A leucine on one of the target's helices, flanked by glutamates and arginines, gives this site a hydrophobic centre with a charged rim. The target is an endoribonuclease L-PSP family protein from Streptomyces, and the binder is an antibody Fv. All structures and outcomes here come from computation, with nothing measured experimentally.

Target: MSGSTWEDTLGSARAVAAGDRVLVSGTAPLADGGRMSVSATDDPYEQTRAAFGDAVEALRPYGLGLEAVVRTRMYLSHVRDVEEVARAHRELFEAVRPVSTVLVTAGFVDPRVLVTVELEAYRGDERG

Starting binder: VH: QVQLVESGGGLVKPGGSLRLSCAASGFTLSNVNMNWVRQAPGKGLEWVGRIRPDEPTPTTDHAAPVKGRFAISRDDSENTLYLQMNSLKTEDTAVYYCTTLLVGLEGGKRILFNVWGQGTMVTVSS VL: DIQMTQSPSSLSASVGDRVTITCRAGQSVGSYLNWYQQKPGKAPKLLIYAGFILLSGVPSRFSGSGSGTDFTLTISSLQREDFATYYCQQRLSGYSFGGGTKVEIK

In silico complex, binder last:
């Protein structure tokens, strides 16, 4: 898992397996993932790509990838960014088509963050 | 389980016609985008065309070199995709593949299938 | 049809080498770009979806980056089974392929 200082502060995990589900914590494009350049900090499309990329990568220790994603949630700082966030989500998940929620919030701890994401993946079979 | 099988290739003279078939098993082909892709001997991959499951009728699109000469159709009762090739030219000589990308279940698990058939050879020569 | 320019057209490399292949689209395709591997006599295999998403079962030495017009496929440490031809494909409109990059043993 990630060695994020924010995870230590909250007492939380990057991802947790719960039965047939794998849940990935809220993922910011600039937080402990550190993959975005400073030059892309004000682009909600690129932030969404980066955040989901990191969140999907968190599934690999469980033998899962993009195809296993069944639910996404996107939390936005500004309503004006909805179209660009949606565009990034569509391009990533068009073939998979998870259930999805977009929410507009009052903001984030890091003011450079325009979007955070979380996702849930399913790894079991339907027999139960 | 999920499988695509092309057939109908062969030798044909320039100006001739040929119909290729792509039989699908393990999924319903009328629910997904289906593509034809070709590869001339020793050359790269070339997209030929696509059929999309749009309402009220499916829509098709073709690469510029084949537009007006090739037509994509399907038979839903036979779960089979077709490529009708007319006014064939020597540059149409290639192995023809059908292919799709779909999310399905295998052993109860979600899988992103990139399915290709084995290909069928079309040779256009006088 | 959106023109896809792939470079280099071929390269020679040794096991363990880092290999980088580029693909340029004639107009922005956003993240609608896939990377395929094809071995002689075989059908192509999808490696990278949406410019950078690695499919399950594809080794982590493969990675993709870019969006819009400029895309890169990287193999961090080439293995014997990676000698193949690689293609990019845009899936925004007309699904055109790049010309391919043949990776050969040096």
């Amino acid at each position: 898992m990630s060695g994020s200082t924010w995870e230590d502060t909250l007492g939380s995990a990057r991802a947790v397996a719960a039965g047939d589900r794998v849940l990935v914590s809220g993922t910011a494009p600039l937080a402990d993932g550190g993959r975005m350049s400073v030059s892309a900090t004000d682009d909600p499309y690129e932030q969404t790509r980066a955040a989901f990329g990191d969140a999907v990568e968190a599934l690999r220790p469980y033998g899962l990838g993009l195809e296993a994603v069944v639910r996404t949630r996107m939390y936005l700082s500004h309503v004006r960014d909805v179209e660009e966030v949606a565009r990034a989500h569509r391009e990533l998940f068009e073939a998979v088509r998870p259930v999805s929620t977009v929410l507009v919030t009052a903001g984030f701890v890091d003011p450079r963050v325009l979007v955070t994401v979380e996702l849930e993946a399913y790894r079991g079979d339907e027999r139960g | 389980q999920v499988q695509l099988v092309e057939s109908g290739g062969g030798l044909v003279k320039p100006g001739g016609s040929l119909r290729l078939s792509c039989a699908a098993s393990g999924f319903t082909l009328s629910n997904v985008n289906m593509n034809w892709v070709r590869q001339a001997p020793g050359k790269g991959l070339e997209w030929v065309g696509r059929i999309r499951p749009d309402e009220p009728t499916p829509t098709t699109d073709h690469a510029a070199p084949v537009k007006g000469r090739f037509a994509i159709s399907r038979d839903d009762s036979e779960n089979t995709l077709y490529l009708q090739m007319n006014s064939l030219k020597t540059e149409d000589t290639a192995v023809y593949y059908c292919t799709t990308l779909l999310v399905g279940l295998e052993g109860g698990k979600r899988i992103l299938f990139n399915v290709w058939g084995q290909g069928t050879m079309v040779t256009v020569s006088s | 049809d959106i023109q896809m320019t792939q470079s280099p057209s071929s390269l020679s490399a040794s096991v363990g080498d880092r290999v980088t292949i580029t693909c340029r689209a004639g107009q922005s395709v956003g993240s609608y770009l896939n990377w395929y591997q094809q071995k002689p006599g075989k059908a192509p295999k999808l490696l990278i979806y949406a410019g950078f998403i690695l499919l399950s079962g594809v080794p982590s030495r493969f990675s993709g980056s870019g969006s819009g017009t400029d895309f890169t496929l990287t193999i961090s440490s080439l293995q014997r089974e990676d000698f193949a031809t690689y293609y990019c494909q845009q899936r925004l409109s007309g699904y055109s392929f790049g010309g391919g990059t043949k990776v050969e043993i040096k």

H: and L: mark heavy- and light-chain residues, numbered sequentially along each chain; unprefixed residues are the target's. Initially, CDR-L2 covers Leu92 and Leu66, CDR-L1 meets Glu91, and CDR-H3 reaches Glu67 and Val96. Each step mutates the best design so far, the parent sequence.

Step 1 combines H:Lys109→Arg, L:Ser31→Thr, L:Tyr32→Leu and L:Phe52→Ile. The lysine grazes Arg123, the serine hydrogen-bonds to Tyr45, Arg49 and Glu91, the tyrosine contacts Glu91 and Glu94, and the phenylalanine rests on Arg49, Gly53 and Leu92. Predicted affinity falls steeply. No reliable pose emerges, possibly because neighbouring light-chain contacts are disturbed together.

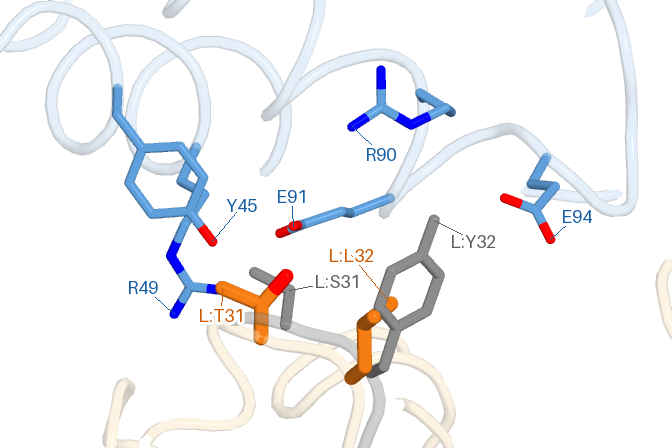
L:Ser31→Thr and L:Tyr32→Leu on the parent's pose near Tyr45, Arg49, Glu91 and Glu94, with old side chains gray, new ones orange and target residues blue. In every panel, a dashed line is a polar contact in that particular model; the text counts only contacts that most of the models share.

Step 2 makes H:Gly107→His, H:Gly108→Ser, L:Tyr32→Trp and L:Tyr49→Arg. Both glycines skim Asp125, L:Tyr32 meets Glu91 and Glu94, and L:Tyr49 lies against Leu66 and Leu92. This binder is expected to bind much less tightly. Its placement is uncertain; a charge against those leucines may contribute.

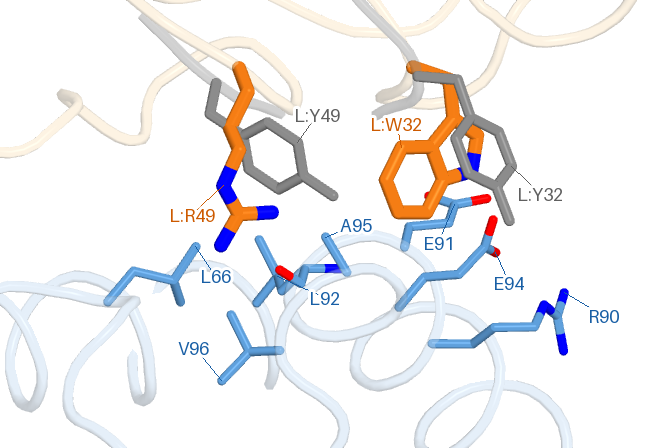
L:Tyr32→Trp and L:Tyr49→Arg on the parent's pose near Leu66, Glu91, Leu92 and Glu94.

Step 3 pairs L:Ala50→Asp with L:Phe52→Thr, both replacing residues that touch Leu92. The predicted effect on affinity is strongly detrimental. The complex cannot be modelled convincingly, plausibly because polar side chains cover a leucine poorly.

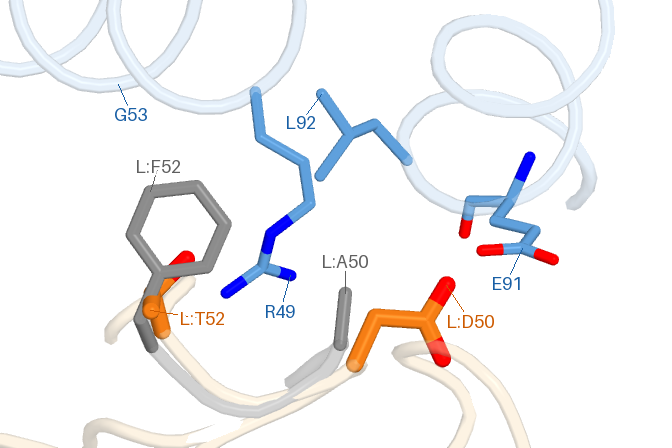
L:Ala50→Asp and L:Phe52→Thr on the parent's pose near Arg49, Gly53, Glu91 and Leu92.

Step 4 brings H:Lys109→Arg, L:Tyr32→Thr, L:Leu33→Phe and L:Leu92→Ser. The lysine grazes Arg123 and the tyrosine meets Glu91 and Glu94, while neither leucine has a stable target contact. The set is computed to reduce affinity. Without a dependable pose, the cause stays open.

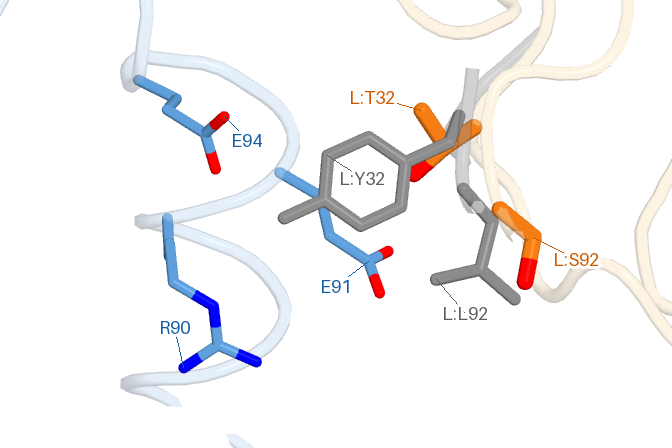
L:Tyr32→Thr and L:Leu92→Ser on the parent's pose near Arg90, Glu91 and Glu94.

Step 5 makes H:Gly108→Asn and H:Arg110→Met. The glycine brushes Asp125 and Glu126, and the arginine hydrogen-bonds to the Glu67 backbone. Modelled affinity drops sharply. No trustworthy pose results; methionine cannot donate that side-chain hydrogen bond, though losing glycine's flexibility could also matter.

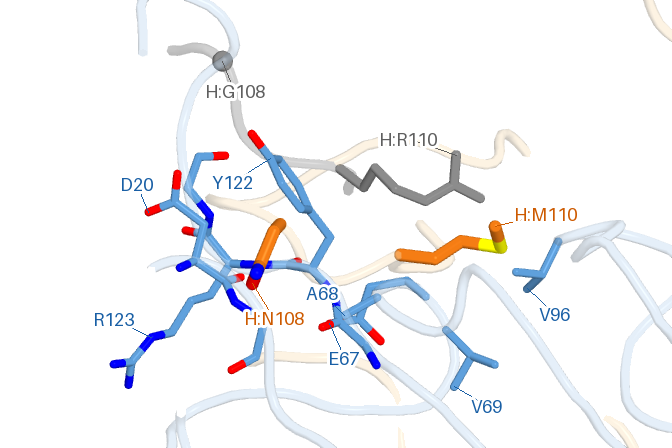
H:Arg110→Met and H:Gly108→Asn on the parent's pose near Glu67, Val69, Val96 and Arg123.

Step 6 combines H:Asn31→Asp, H:Val103→Leu, H:Gly107→Ser and L:Tyr32→Leu. The asparagine has no lasting contact, the valine sits on Val96, the glycine skims Asp125, and the tyrosine meets Glu91 and Glu94. Much weaker binding is predicted. The pose is unresolved, although every step so far that replaces a glycine at the CDR-H3 tip fares badly.

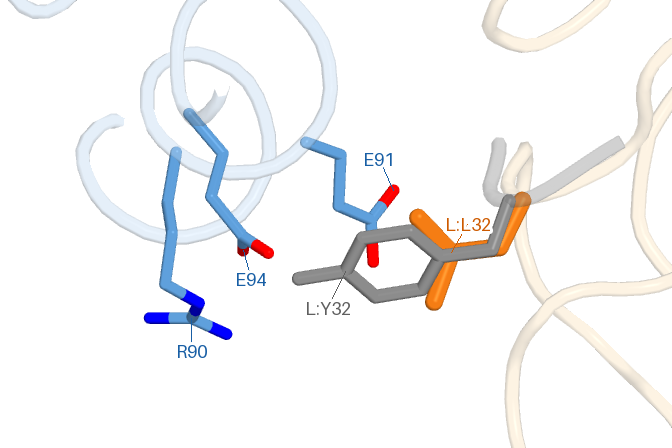
L:Tyr32→Leu on the parent's pose near Arg90, Glu91 and Glu94.

Step 7 makes H:Val103→Leu, H:Lys109→Arg, L:Ile53→Leu and L:Ser93→Gly. The valine sits on Val96, the lysine grazes Arg123, the isoleucine touches Leu66 and Leu92, and the serine has no stable contact. The predicted effect is beneficial, and all four are carried forward. H:Leu103 additionally reaches Glu67, L:Leu53 adds Val56, and H:Arg109 lies against Arg123 and hydrogen-bonds to its backbone, while L:Leu54 loosens from Arg60. Fuller packing probably helps, but no mutation can be credited alone.

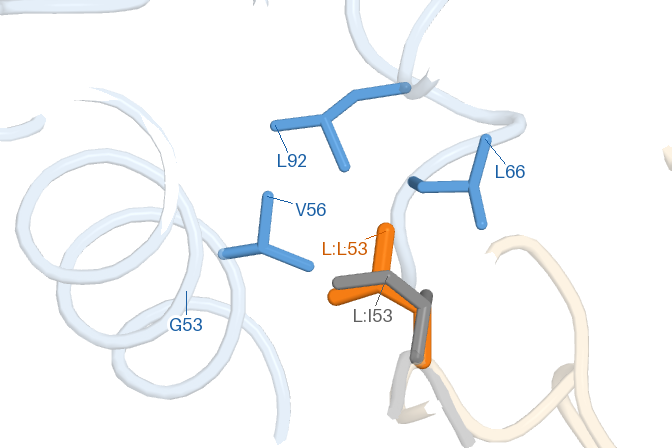
L:Ile53→Leu beside Gly53, Val56, Leu66 and Leu92.

Step 8 pairs H:Asn33→Asp, at a position without steady contact, with H:Ile111→Arg, where isoleucine brushes Glu67. The pair is computed to enhance affinity and joins the parent sequence. H:Arg111 still only brushes Glu67, and H:Asp33 stays clear of the target. Elsewhere, L:Ser67 gains a hydrogen bond to Arg49 and L:Tyr32 stops packing against Glu94. Attraction between arginine and glutamate may help, but the contacts explain little.

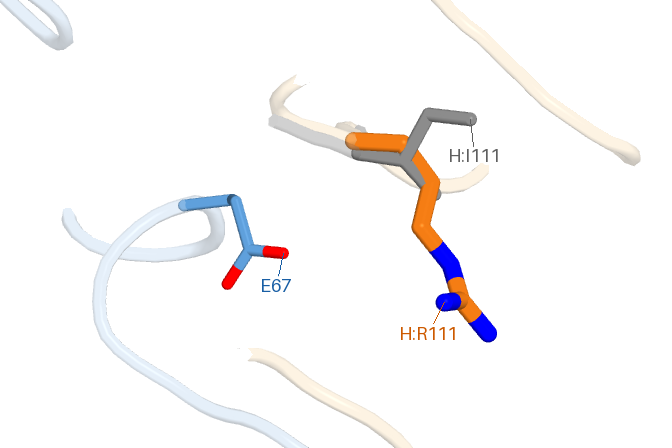
H:Ile111→Arg beside Glu67.

Step 9 brings H:Leu112→Pro, L:Ser31→Thr, L:Phe52→Tyr and L:Leu54→Met. H:Leu112 rests on Glu67 and Ala95, the serine bonds to Tyr45, Arg49 and Glu91, the phenylalanine covers Arg49, Gly53 and Leu92, and L:Leu54 grazes Arg60, Gly65 and Leu66. Predicted affinity falls a long way. No credible pose is found; proline may distort CDR-H3, or the added methyl and hydroxyl may crowd the region around Arg49.

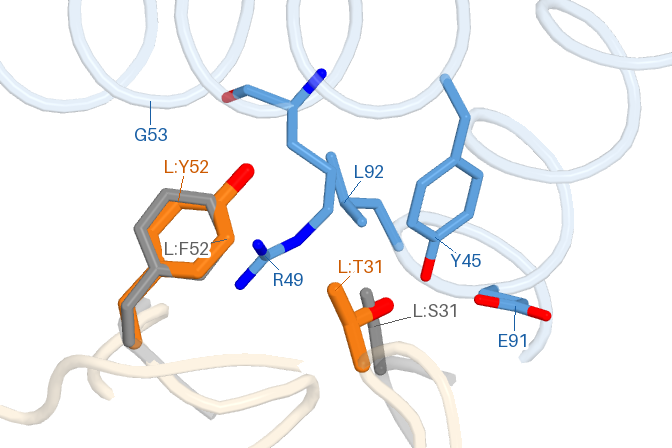
L:Ser31→Thr and L:Phe52→Tyr on the parent's pose near Tyr45, Arg49, Gly53 and Leu92.

Step 10 makes H:Leu101→Phe, L:Phe52→Val, L:Leu54→Thr and L:Ser56→Asn. The leucines lightly touch Ala95 and the Arg60 region respectively, the phenylalanine covers Gly53 and Leu92, and the serine hydrogen-bonds to Gly65 and Glu67. The binder is expected to hold far less tightly. The pose is doubtful, perhaps because CDR-L2 loses both bulk and a compact hydrogen-bonding residue.

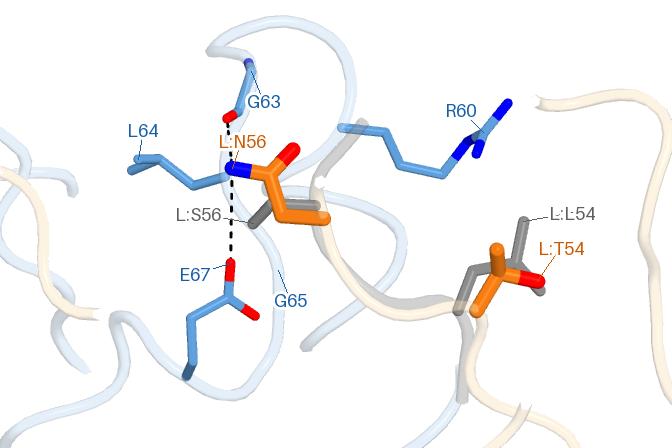
L:Ser56→Asn and L:Leu54→Thr near Arg60, Gly65 and Glu67.

Step 11 pairs L:Gly30→Lys with L:Tyr49→Val. The glycine skims Tyr45 and Glu91, and the tyrosine now lies on Leu66 and Ala95. The computed effect is highly detrimental. No firm pose forms; valine may be too short to replace the ring, or lysine too large for the glycine's place.

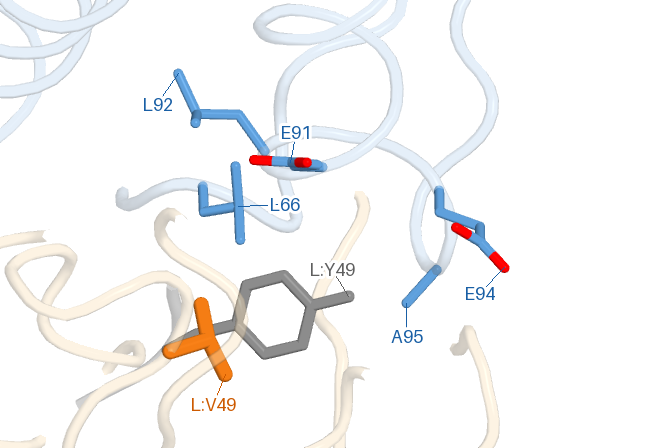
L:Tyr49→Val on the parent's pose near Leu66, Leu92 and Ala95.

Step 12 makes L:Tyr49→Gln and L:Phe52→His, replacing the rings over Leu66 and Ala95 and over Arg49, Gly53 and Leu92. The pair is predicted to reduce affinity greatly. The pose is again unreliable, consistent with this patch preferring large hydrophobic rings.

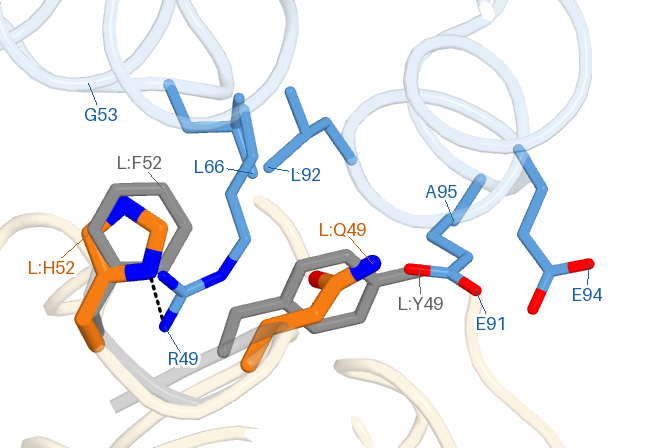
L:Phe52→His and L:Tyr49→Gln near Arg49, Gly53, Leu66 and Leu92.

Step 13 combines H:Leu101→Pro and L:Tyr32→His. The leucine grazes Ala95, while the tyrosine leans on Glu91 and hydrogen-bonds to Glu94. Modelled affinity falls sharply. Histidine keeps both interactions, but H:Pro101 has no stable contact, H:Leu103 leaves Val96, and H:Arg109 and H:Arg110 lose their bonds to the backbones of Arg123 and Val69. That pattern suggests proline reshapes CDR-H3.

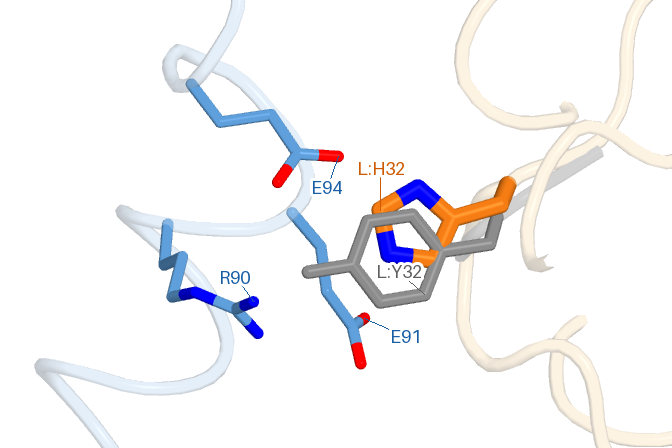
L:Tyr32→His beside Arg90, Glu91 and Glu94.

Step 14 pairs L:Tyr32→Leu with L:Leu54→Trp. The tyrosine meets Glu91 and Glu94, and the leucine grazes Arg60, Gly65 and Leu66. Tighter binding is predicted, and both enter the parent sequence. L:Trp54 spreads over Arg60, Gly63, Leu64 and Gly65 and forms a backbone-to-backbone hydrogen bond with Leu66, which L:Leu55 now also contacts. L:Leu32 keeps Glu91 but gives up the Glu94 bond, and L:Val58 loses its bond to Arg60. The broad indole probably suits this glycine-rich loop well enough to outweigh those losses.

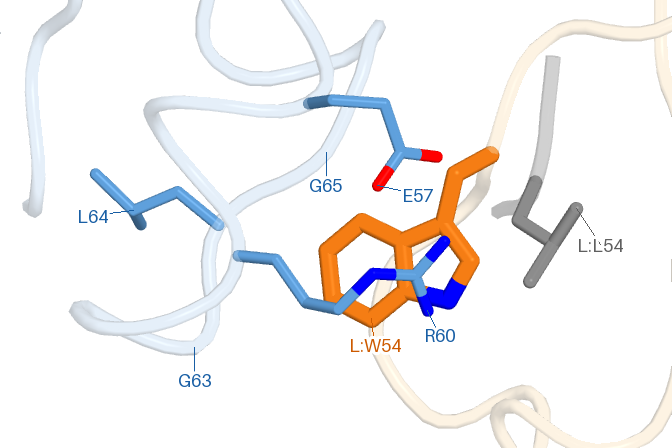
L:Leu54→Trp beside Arg60, Gly63, Leu64 and Gly65.

Step 15 makes H:Gly104→Leu and H:Phe113→Leu, where neither residue steadily touches the target. Little effect on affinity is expected, and the parent sequence stays. Neither leucine gains a contact, which probably explains the level result.

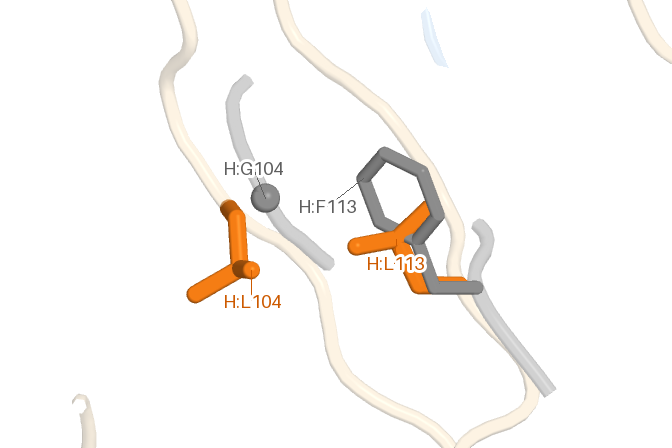
H:Gly104→Leu and H:Phe113→Leu, with no target residue close enough to draw.

The best design carries the mutations of steps 7, 8 and 14. It is predicted to bind far better than the start, through a confidently modelled interface.

Final binder: VH: QVQLVESGGGLVKPGGSLRLSCAASGFTLSNVDMNWVRQAPGKGLEWVGRIRPDEPTPTTDHAAPVKGRFAISRDDSENTLYLQMNSLKTEDTAVYYCTTLLLGLEGGRRRLFNVWGQGTMVTVSS VL: DIQMTQSPSSLSASVGDRVTITCRAGQSVGSLLNWYQQKPGKAPKLLIYAGFLWLSGVPSRFSGSGSGTDFTLTISSLQREDFATYYCQQRLGGYSFGGGTKVEIK

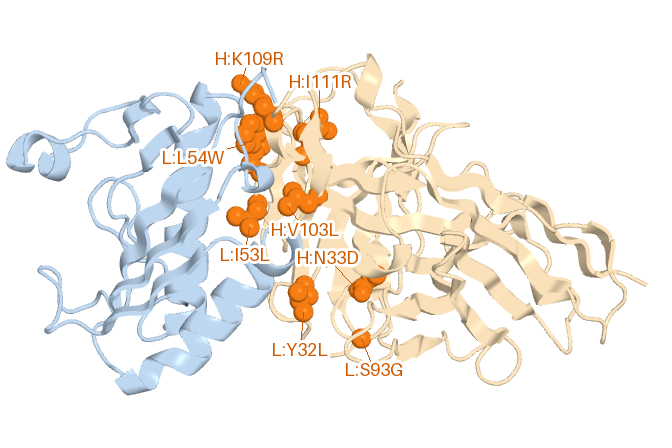
The final complex, with the target pale blue, the binder pale orange and mutated side chains as orange spheres.

The predictions favor hydrophobic cover for Leu92, Leu66 and Val56, supplied by aromatic L:Tyr49 and L:Phe52, small L:Ala50 and aliphatic L:Leu53, with a broad ring such as L:Trp54 over Arg60 to Gly65. Around Glu67 they favor arginines: in the final model, H:Arg110 bonds to the backbones of Glu67, Val69 and Val96, and H:Arg111 forms a salt bridge with Glu67. Leucines at H:103 and H:112 add packing against Val96 and Glu67. Serines at L:31, L:56 and L:67 suit the polar rim of Tyr45, Glu46, Arg49, Glu67 and Glu91, whereas the hydrogen bond from L:32 to Glu94 appears dispensable.

The predictions disfavor polar or smaller residues over the leucine patch, any tested replacement of L:Tyr49 or L:Phe52, prolines in CDR-H3, and loss of H:Gly107 or H:Gly108. Because every step changes several residues, these preferences remain inferences.